Designing a helical minibinder against a helix-turn-helix protein

The site poses a problem of mixed chemistry: isoleucine, leucine and tyrosine side chains lie among charged ones, and a binder has to accommodate both. The target is a helix-turn-helix protein from Bacilli, and the binder has three helices and 78 residues. All structures and binding changes here are computed, with none measured at the bench.

Target sequence: MTKRKKMSKNDRISQMGKQLSGLRNKERLTIEELAEKLDVSSRMIYNYENGYNVISIEVIVKMYERKVFKDRTLEELADIFIIQIYK

Starting binder: SEEEAIAEFFAMMAAENAEDPDEEELIILLVILIRLVRRLERAKKQGKEEEAKEVEKEIKKAEKKVDKQQEKILRKLQ

In silico complex, binder last:
């Protein structure tokens, strides 16, 4: 395994999207079902998951407030979607 | 305590990422936001509707600061 390098901007945004897709699939939610829970369009969820748009902190807080990912804390969500992508 | 656990969690994350002051500031802003969200939950459980409304306003302000700081960091990476 080569040493991990600091990711580019595009890689970081893509990483956010992959994390969202992973969590959505673990909850067995379709893109449409997740969009409904977060009160965003299905197109927007598709864009997030493919790295076309940055996921805003407001959406991350909504994930927590609406318990979209069950017992995950806001700390865990911020780590997954924000802290880990800057490592 | 809960607040101490939050602070320890983010201090460990900052130690792993602490070479960039802008990233350190983002972590500070996230700690502030998380504390506000916890305060909102407590106010709602206690039926303190006026405090909850005030904290919601502070959360929106904190969210804007996080967004701006995140954009600043991402812009630097171009």
């Amino acid at each position: 395994m080569t040493k991990r390098k600091k990711m580019s901007k595009n890689d970081r945004i893509s990483q956010m999207g992959k994390q969202l897709s992973g969590l959505r699939n673990k909850e067995r939610l379709t893109i449409e079902e997740l969009a409904e829970k977060l009160d965003v369009s299905s197109r927007m969820i598709y864009n997030y998951e493919n790295g076309y748009n940055v996921i805003s902190i407001e959406v991350i807080v909504k994930m927590y407030e609406r318990k979209v990912f069950k017992d995950r804390t806001l700390e865990e969500l911020a780590d997954i979607f924000i802290i880990q992508i800057y490592k | 305590s809960e607040e101490e656990a939050i602070a320890e969690f983010f201090a460990m994350m900052a130690a792993e990422n602490a070479e960039d002051p802008d990233e350190e500031e983002l972590i500070i802003l996230l700690v502030i936001l998380i504390r506000l969200v916890r305060r909102l939950e407590r106010a709602k459980k206690q039926g303190k509707e006026e405090e909850a409304k005030e904290v919601e306003k502070e959360i929106k302000k904190a969210e804007k600061k996080v967004d701006k700081q995140q954009e600043k960091i991402l812009r630097k990476l171009q």

Each design is built on the parent, the best binder so far. Edited residues belong to the binder, and the residues they touch belong to the target.

The first design is Asn17Gln/Leu77Phe. Asn17 in helix 1 rests on Lys87, and Leu77 in the terminal loop lies against Lys9 and Arg12. Judged against the start, the pair confers improved predicted binding and becomes the parent. Gln17 only grazes Lys87, while Phe77 keeps the leucine's partners and adds Tyr86. The broader ring plausibly helps, though neither edit is tested alone.

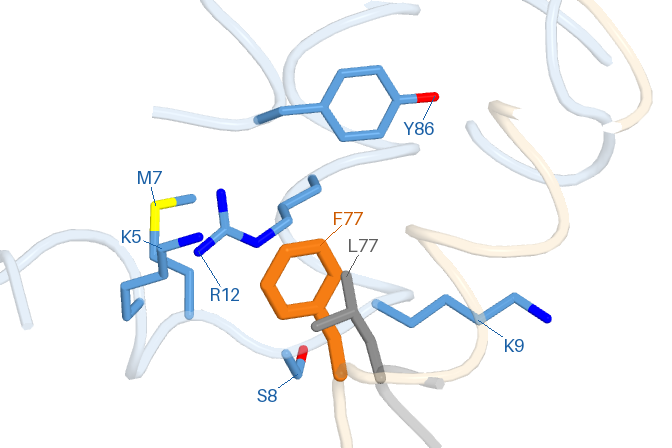
Leu77Phe near target Lys9, Arg12 and Tyr86, with the old side chain gray, the new one orange and target residues blue. Dashes in these pictures mark polar contacts in a single prediction; some don't hold up in repeat predictions, and the text doesn't count them.

Ile6Arg/Glu23Gln/Asp67Asn edits each helix. Ile6 brushes Glu75, Glu23 pairs with Lys5, and Asp67 hydrogen-bonds to the Ile57 backbone. Affinity will probably increase, and all three edits carry forward. Arg6 meets Thr73 and forms a salt bridge with Glu75, Asn67 hydrogen-bonds to Glu58, and Gln23 gives up its ion pair. Adding positive charge and removing negative charge near these target glutamates may explain the gain.

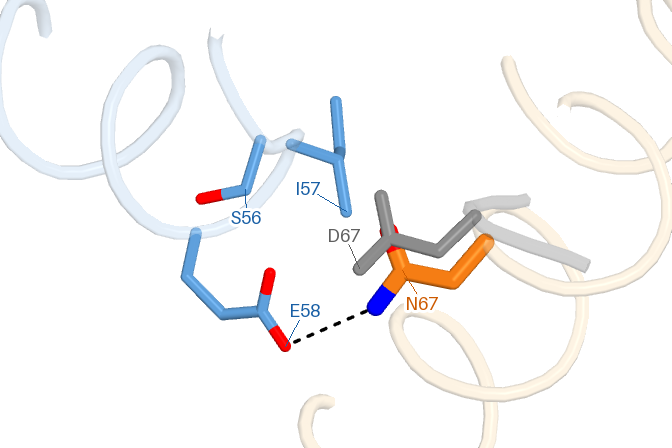
Asp67Asn with target Ser56, Ile57 and Glu58.

Next is Glu19Ile/Glu63Gln/Leu74Phe. Glu19, in a loop, skims Lys6 and Lys87. In helix 3, Glu63 lies against Ile57 and Glu58, and Leu74 against Lys9, Val54 and Tyr86. The modelled binder holds on far more loosely than the parent. Ile19 has no lasting partner, Gln63 keeps its neighbors, and Phe74 trades Val54 for Ile85. Binder Gln70 loses hold of Tyr86, perhaps displaced by the new ring.

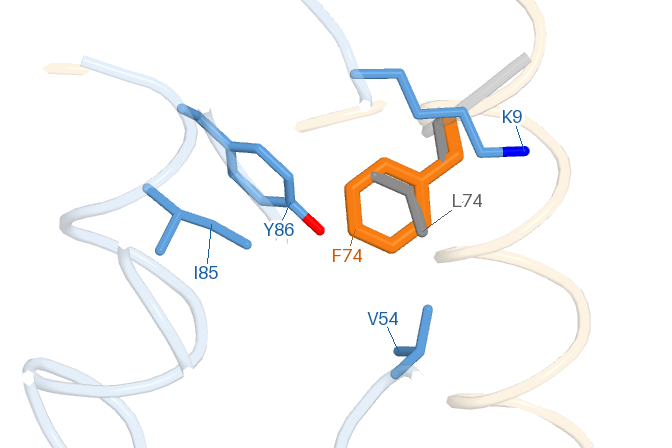
Leu74Phe with target Lys9, Val54, Ile85 and Tyr86.

Val37Thr/Glu41Lys/Glu63Gln changes Glu63 along with two helix 2 residues. Val37 sits against Val61, Tyr64 and target Leu74, while Glu41 hydrogen-bonds to Tyr64 and pairs with Lys67. The variant behaves as a severely compromised binder in the prediction, which finds no reliable placement for it. A hydroxyl in a nonpolar patch and a lysine facing Lys67 are both plausible causes.

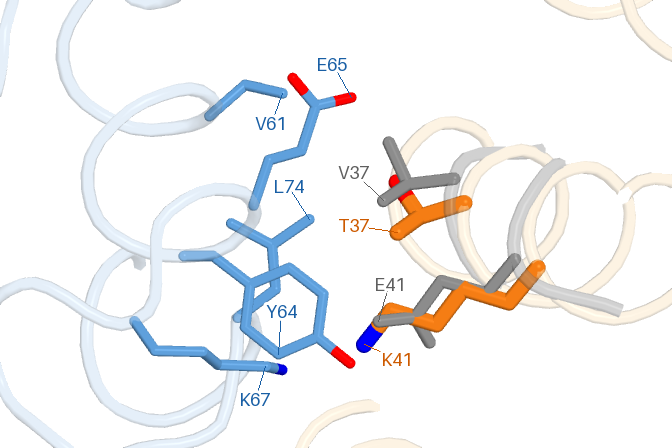
Val37Thr and Glu41Lys overlaid on the parent's pose, with target Val61, Tyr64, Lys67 and Leu74.

In Phe10Asn/Leu33Phe/Leu74Met, the outgoing Phe10 spans Glu75, Ala78, Asp79 and Ile83, Leu33 covers Ile57 and Val61, and binder Leu74 sits as before. The edits weaken predicted affinity. Phe33 retains its partners, but Met74 misses Val54, Asn10 touches nothing consistently, and binder Arg6 leaves Glu75. Losing the large ring likely loosens helix 1.

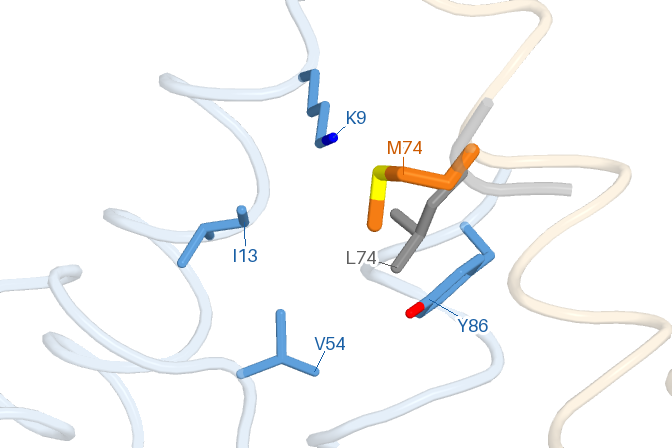
Leu74Met with target Lys9, Val54 and Tyr86.

Leu26Val/Leu33Gln/Gln70Phe replaces Leu33 and two neighbors of target Tyr86: Leu26 leans on it, and Gln70 hydrogen-bonds to it. Against the parent, this confers greatly diminished computed binding, with no trustworthy docking arrangement. Shrinking one nonpolar side chain, making another polar and removing a hydrogen-bonding group could each contribute.

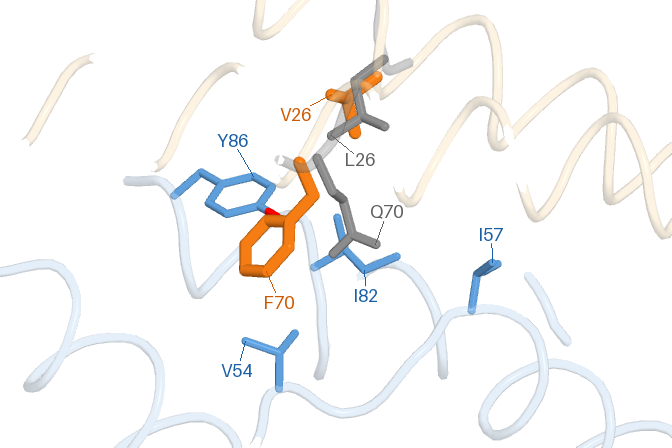
Gln70Phe and Leu26Val overlaid on the parent's pose, with target Val54, Ile57, Ile82 and Tyr86.

Leu30Glu/Glu41Ile alters helix 2, where Leu30 contacts Ile82 and Glu41 engages Tyr64 and Lys67. Affinity will probably fall sharply. The binder docks differently, with Glu30 at Lys9 and Tyr86, and Ile41 on Glu75 and Ala78. A carboxylate is costly to bury against isoleucine, which may drive the move.

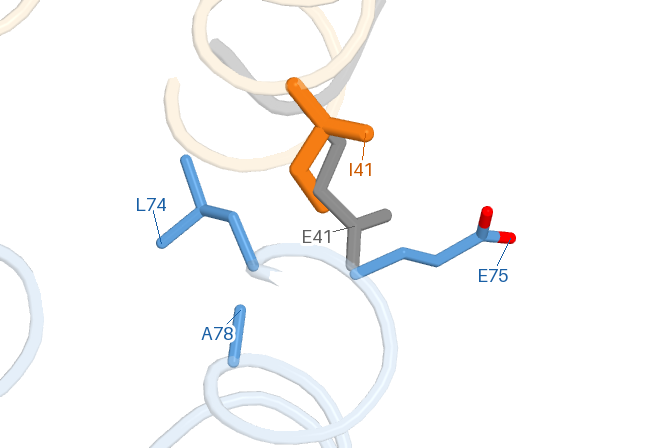
Glu41Ile with target Leu74, Glu75 and Ala78, the parent overlaid on the variant's pose.

Ile73Val trims a helix 3 residue that rests on Tyr86. The binder is predicted to hold on about as tightly as the parent, which stays in place. Val73 still reaches the ring, so the extra carbon seems unnecessary, even though binder Gln70 packs less against that tyrosine.

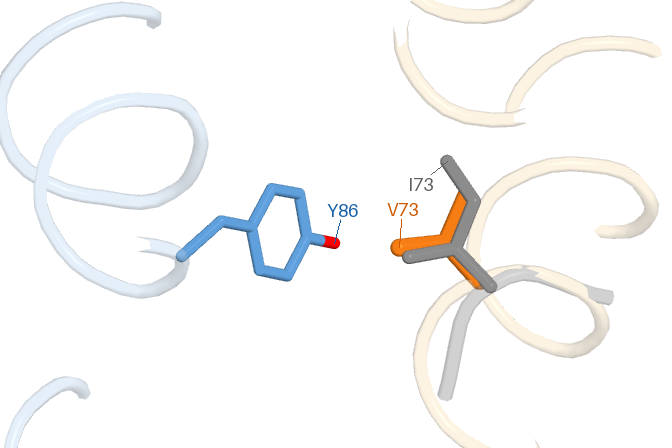
Ile73Val beside target Tyr86.

Ala14Lys/Val66Gly/Gln78Lys follows. Ala14 contacts Ile83, Val66 contacts Ile57, and the terminal Gln78 brushes Lys9. The variant behaves as a compromised binder in the model. Lys14 finds no stable partner, Lys78 only skims Ser8 and Lys9, and both Gly66 and binder Leu33 lose their grip on Ile57. Glycine removes nonpolar surface and may also destabilize helix 3.

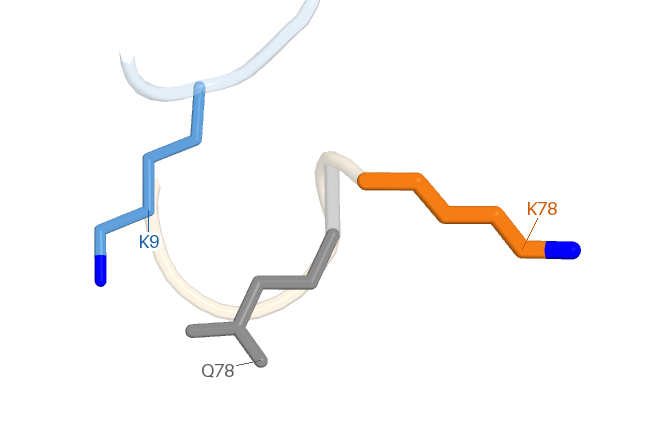
Gln78Lys beside target Lys9.

Ile34Phe/Val37His/Gln70Trp introduces rings. Ile34 lies on target Leu74 and Glu75, Val37 on the patch around Tyr64, and Gln70 on Tyr86. The combination greatly weakens predicted affinity. Phe34 adds Ala78, His37 loses Tyr64, and Trp70 leaves Tyr86 for a surface including Met16, Ile60 and Ile82. The added bulk may keep the helices from seating properly despite the wider contact.

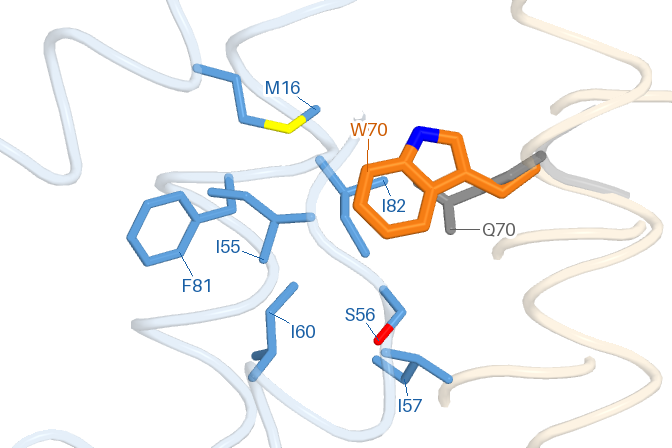
Gln70Trp with target Met16, Ile55, Ile60 and Ile82.

Glu19Lys/Gln70Asn reverses a charge at the fringe of Lys6 and Lys87 and shortens the amide bonded to Tyr86. Relative to the parent, it confers much poorer predicted binding, and no dependable complex emerges. Asparagine may fall short of the tyrosine, or Lys19 may repel the target lysines. The two effects cannot be separated here.

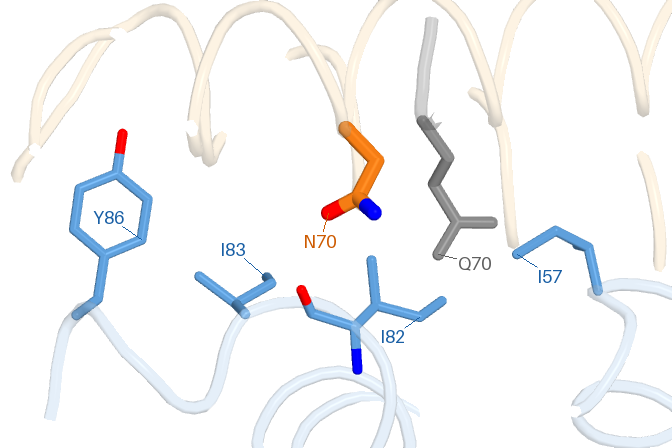
Gln70Asn with target Ile57, Ile82, Ile83 and Tyr86.

In Arg6Glu/Arg38Glu/Glu63Val, both outgoing arginines form salt bridges with Glu75, and Glu63 lies by Ile57 and Glu58. Affinity will probably decrease. Glu6 and Glu38 now set negative charges beside Glu75, and Val63 touches only Glu58. The new repulsion likely outweighs any relief from removing the acid near Glu58.

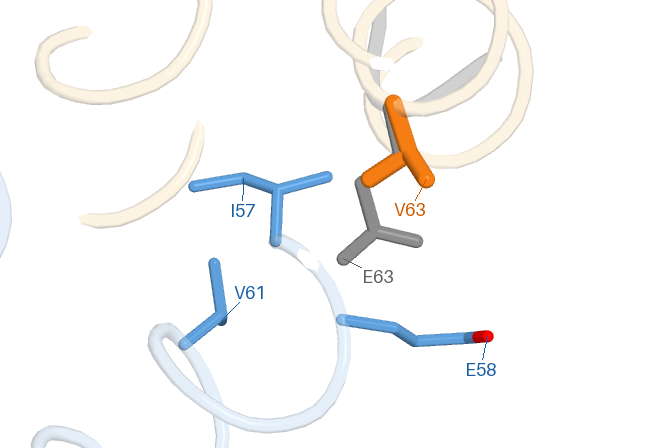
Glu63Val with target Ile57, Glu58 and Val61.

Glu41Ala removes the side chain that engages Tyr64 and Lys67. The modelled binder holds on about as tightly as the parent, and the edit is not kept. Ala41 makes no persistent contact, so those polar interactions appear dispensable, perhaps because water can replace them. Their loss alone is unlikely to explain the earlier results with lysine or isoleucine here.

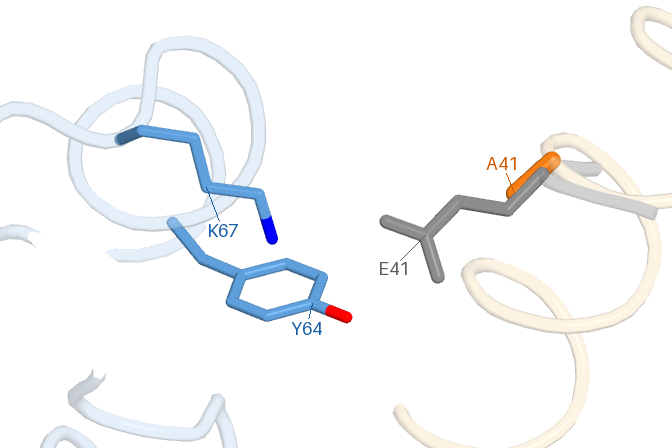
Glu41Ala with target Tyr64 and Lys67.

Ala14Ile/Leu33Val/Arg38Ala changes the residues that meet Ile83, the Ile57 and Val61 pair, and Glu75, respectively. This variant is computed to be a weaker binder. Ile14 and Ala38 lack consistent partners, and Val33 hardly reaches its patch. Reduced nonpolar cover and the missing salt bridge probably share the cost.

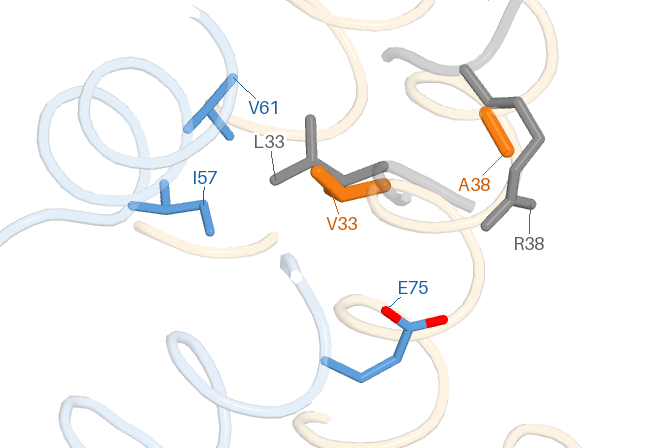
Leu33Val and Arg38Ala with target Ile57, Val61 and Glu75.

Gln23Ile/Ile27Leu edits helix 2 residues that lightly touch Tyr86 and Ile83, respectively. The pair weakens predicted affinity. Both new side chains sit more firmly on those partners, but binder Arg6 and Phe10 lose their packing against Glu75. The local gain may come at the price of shifting helix 1.

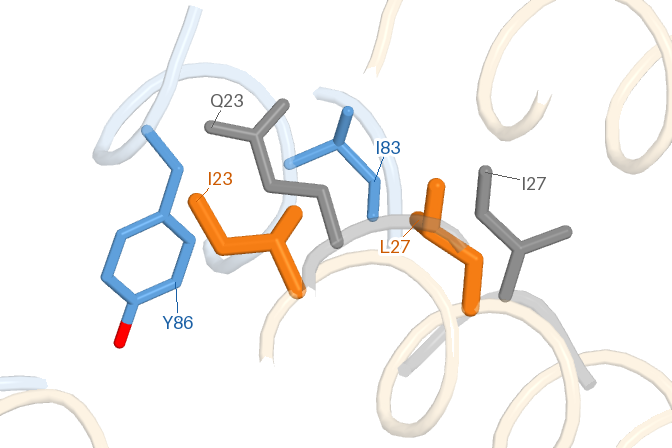
Gln23Ile and Ile27Leu with target Ile83 and Tyr86.

Leu26Ile moves the branch point of a side chain lying on Tyr86. Judged against the parent, it confers improved predicted binding and is carried forward. Ile26 stays on Tyr86, binder Gln23 settles against that ring and binder Leu30 reaches Ala78, while binder Leu74 leaves Tyr86 and Gln17 loses a hydrogen bond to Lys87. Helix 2 may seat better, though the contacts give no clear explanation.

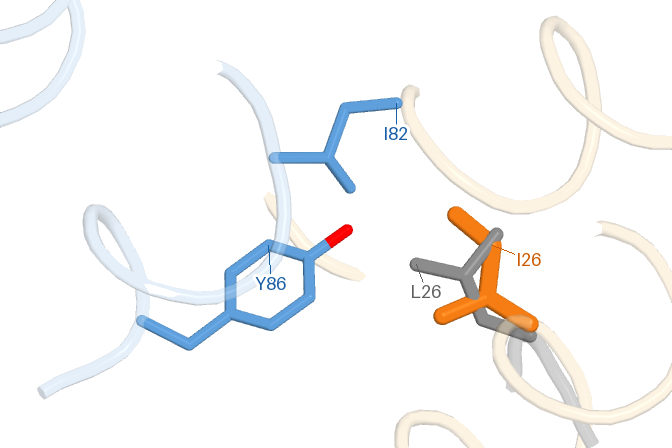
Leu26Ile with target Ile82 and Tyr86.

Leu30Trp/Phe77Asp replaces the leucine on Ala78 and Ile82 and the ring on Lys9, Arg12 and Tyr86. Affinity will probably drop steeply, so the parent stands. Trp30 spreads to Ile57, Ile60 and target Leu74, and Asp77 pairs with Arg12 but loses Tyr86. Binder Arg6 also loses its salt bridge. Central crowding, the missing ring at the edge, or both may be responsible.

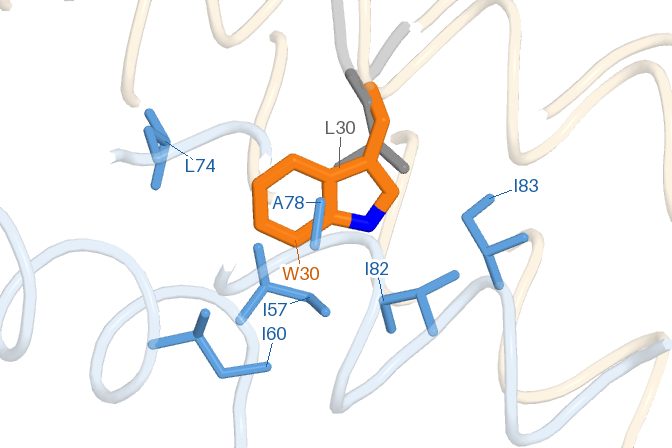
Leu30Trp with target Ile57, Ile60, Leu74, Ala78 and Ile82.

The best design overall carries Ile6Arg/Asn17Gln/Glu23Gln/Leu26Ile/Asp67Asn/Leu77Phe. It has a confidently modelled interface and is predicted to bind far better than the start.

Final binder: SEEEARAEFFAMMAAEQAEDPDQEEIIILLVILIRLVRRLERAKKQGKEEEAKEVEKEIKKAEKKVNKQQEKILRKFQ

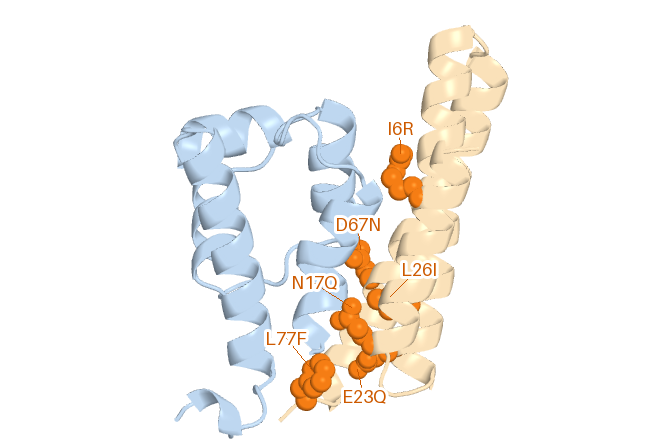
The final complex, with the target pale blue, the binder pale orange and side chains that differ from the start as orange spheres.

The predictions favor a binder with medium-sized aliphatic side chains at 30, 33, 34 and 37, covering target Ile57, Val61, Tyr64, Leu74, Ala78 and Ile82. Binder Phe10 and a small residue at 14 cover Ile83, while Val66 adds cover on Ile57. Around target Tyr86 they favor Ile26, the amide of Gln70 and the ring of Phe77, with binder Leu74 nearby on Val54. Target Glu75 suits arginines at 6 and 38, and Glu58 suits a neutral amide at 67. Positions 41 and 73 tolerate alanine and valine, respectively.

The predictions disfavor acids facing Glu75, polar groups or large rings in the middle of helix 2, glycine at 66, and replacement of Gln70. Most of these lessons come from combined edits and remain inferences, and among single edits only Leu26Ile isolates a predicted gain.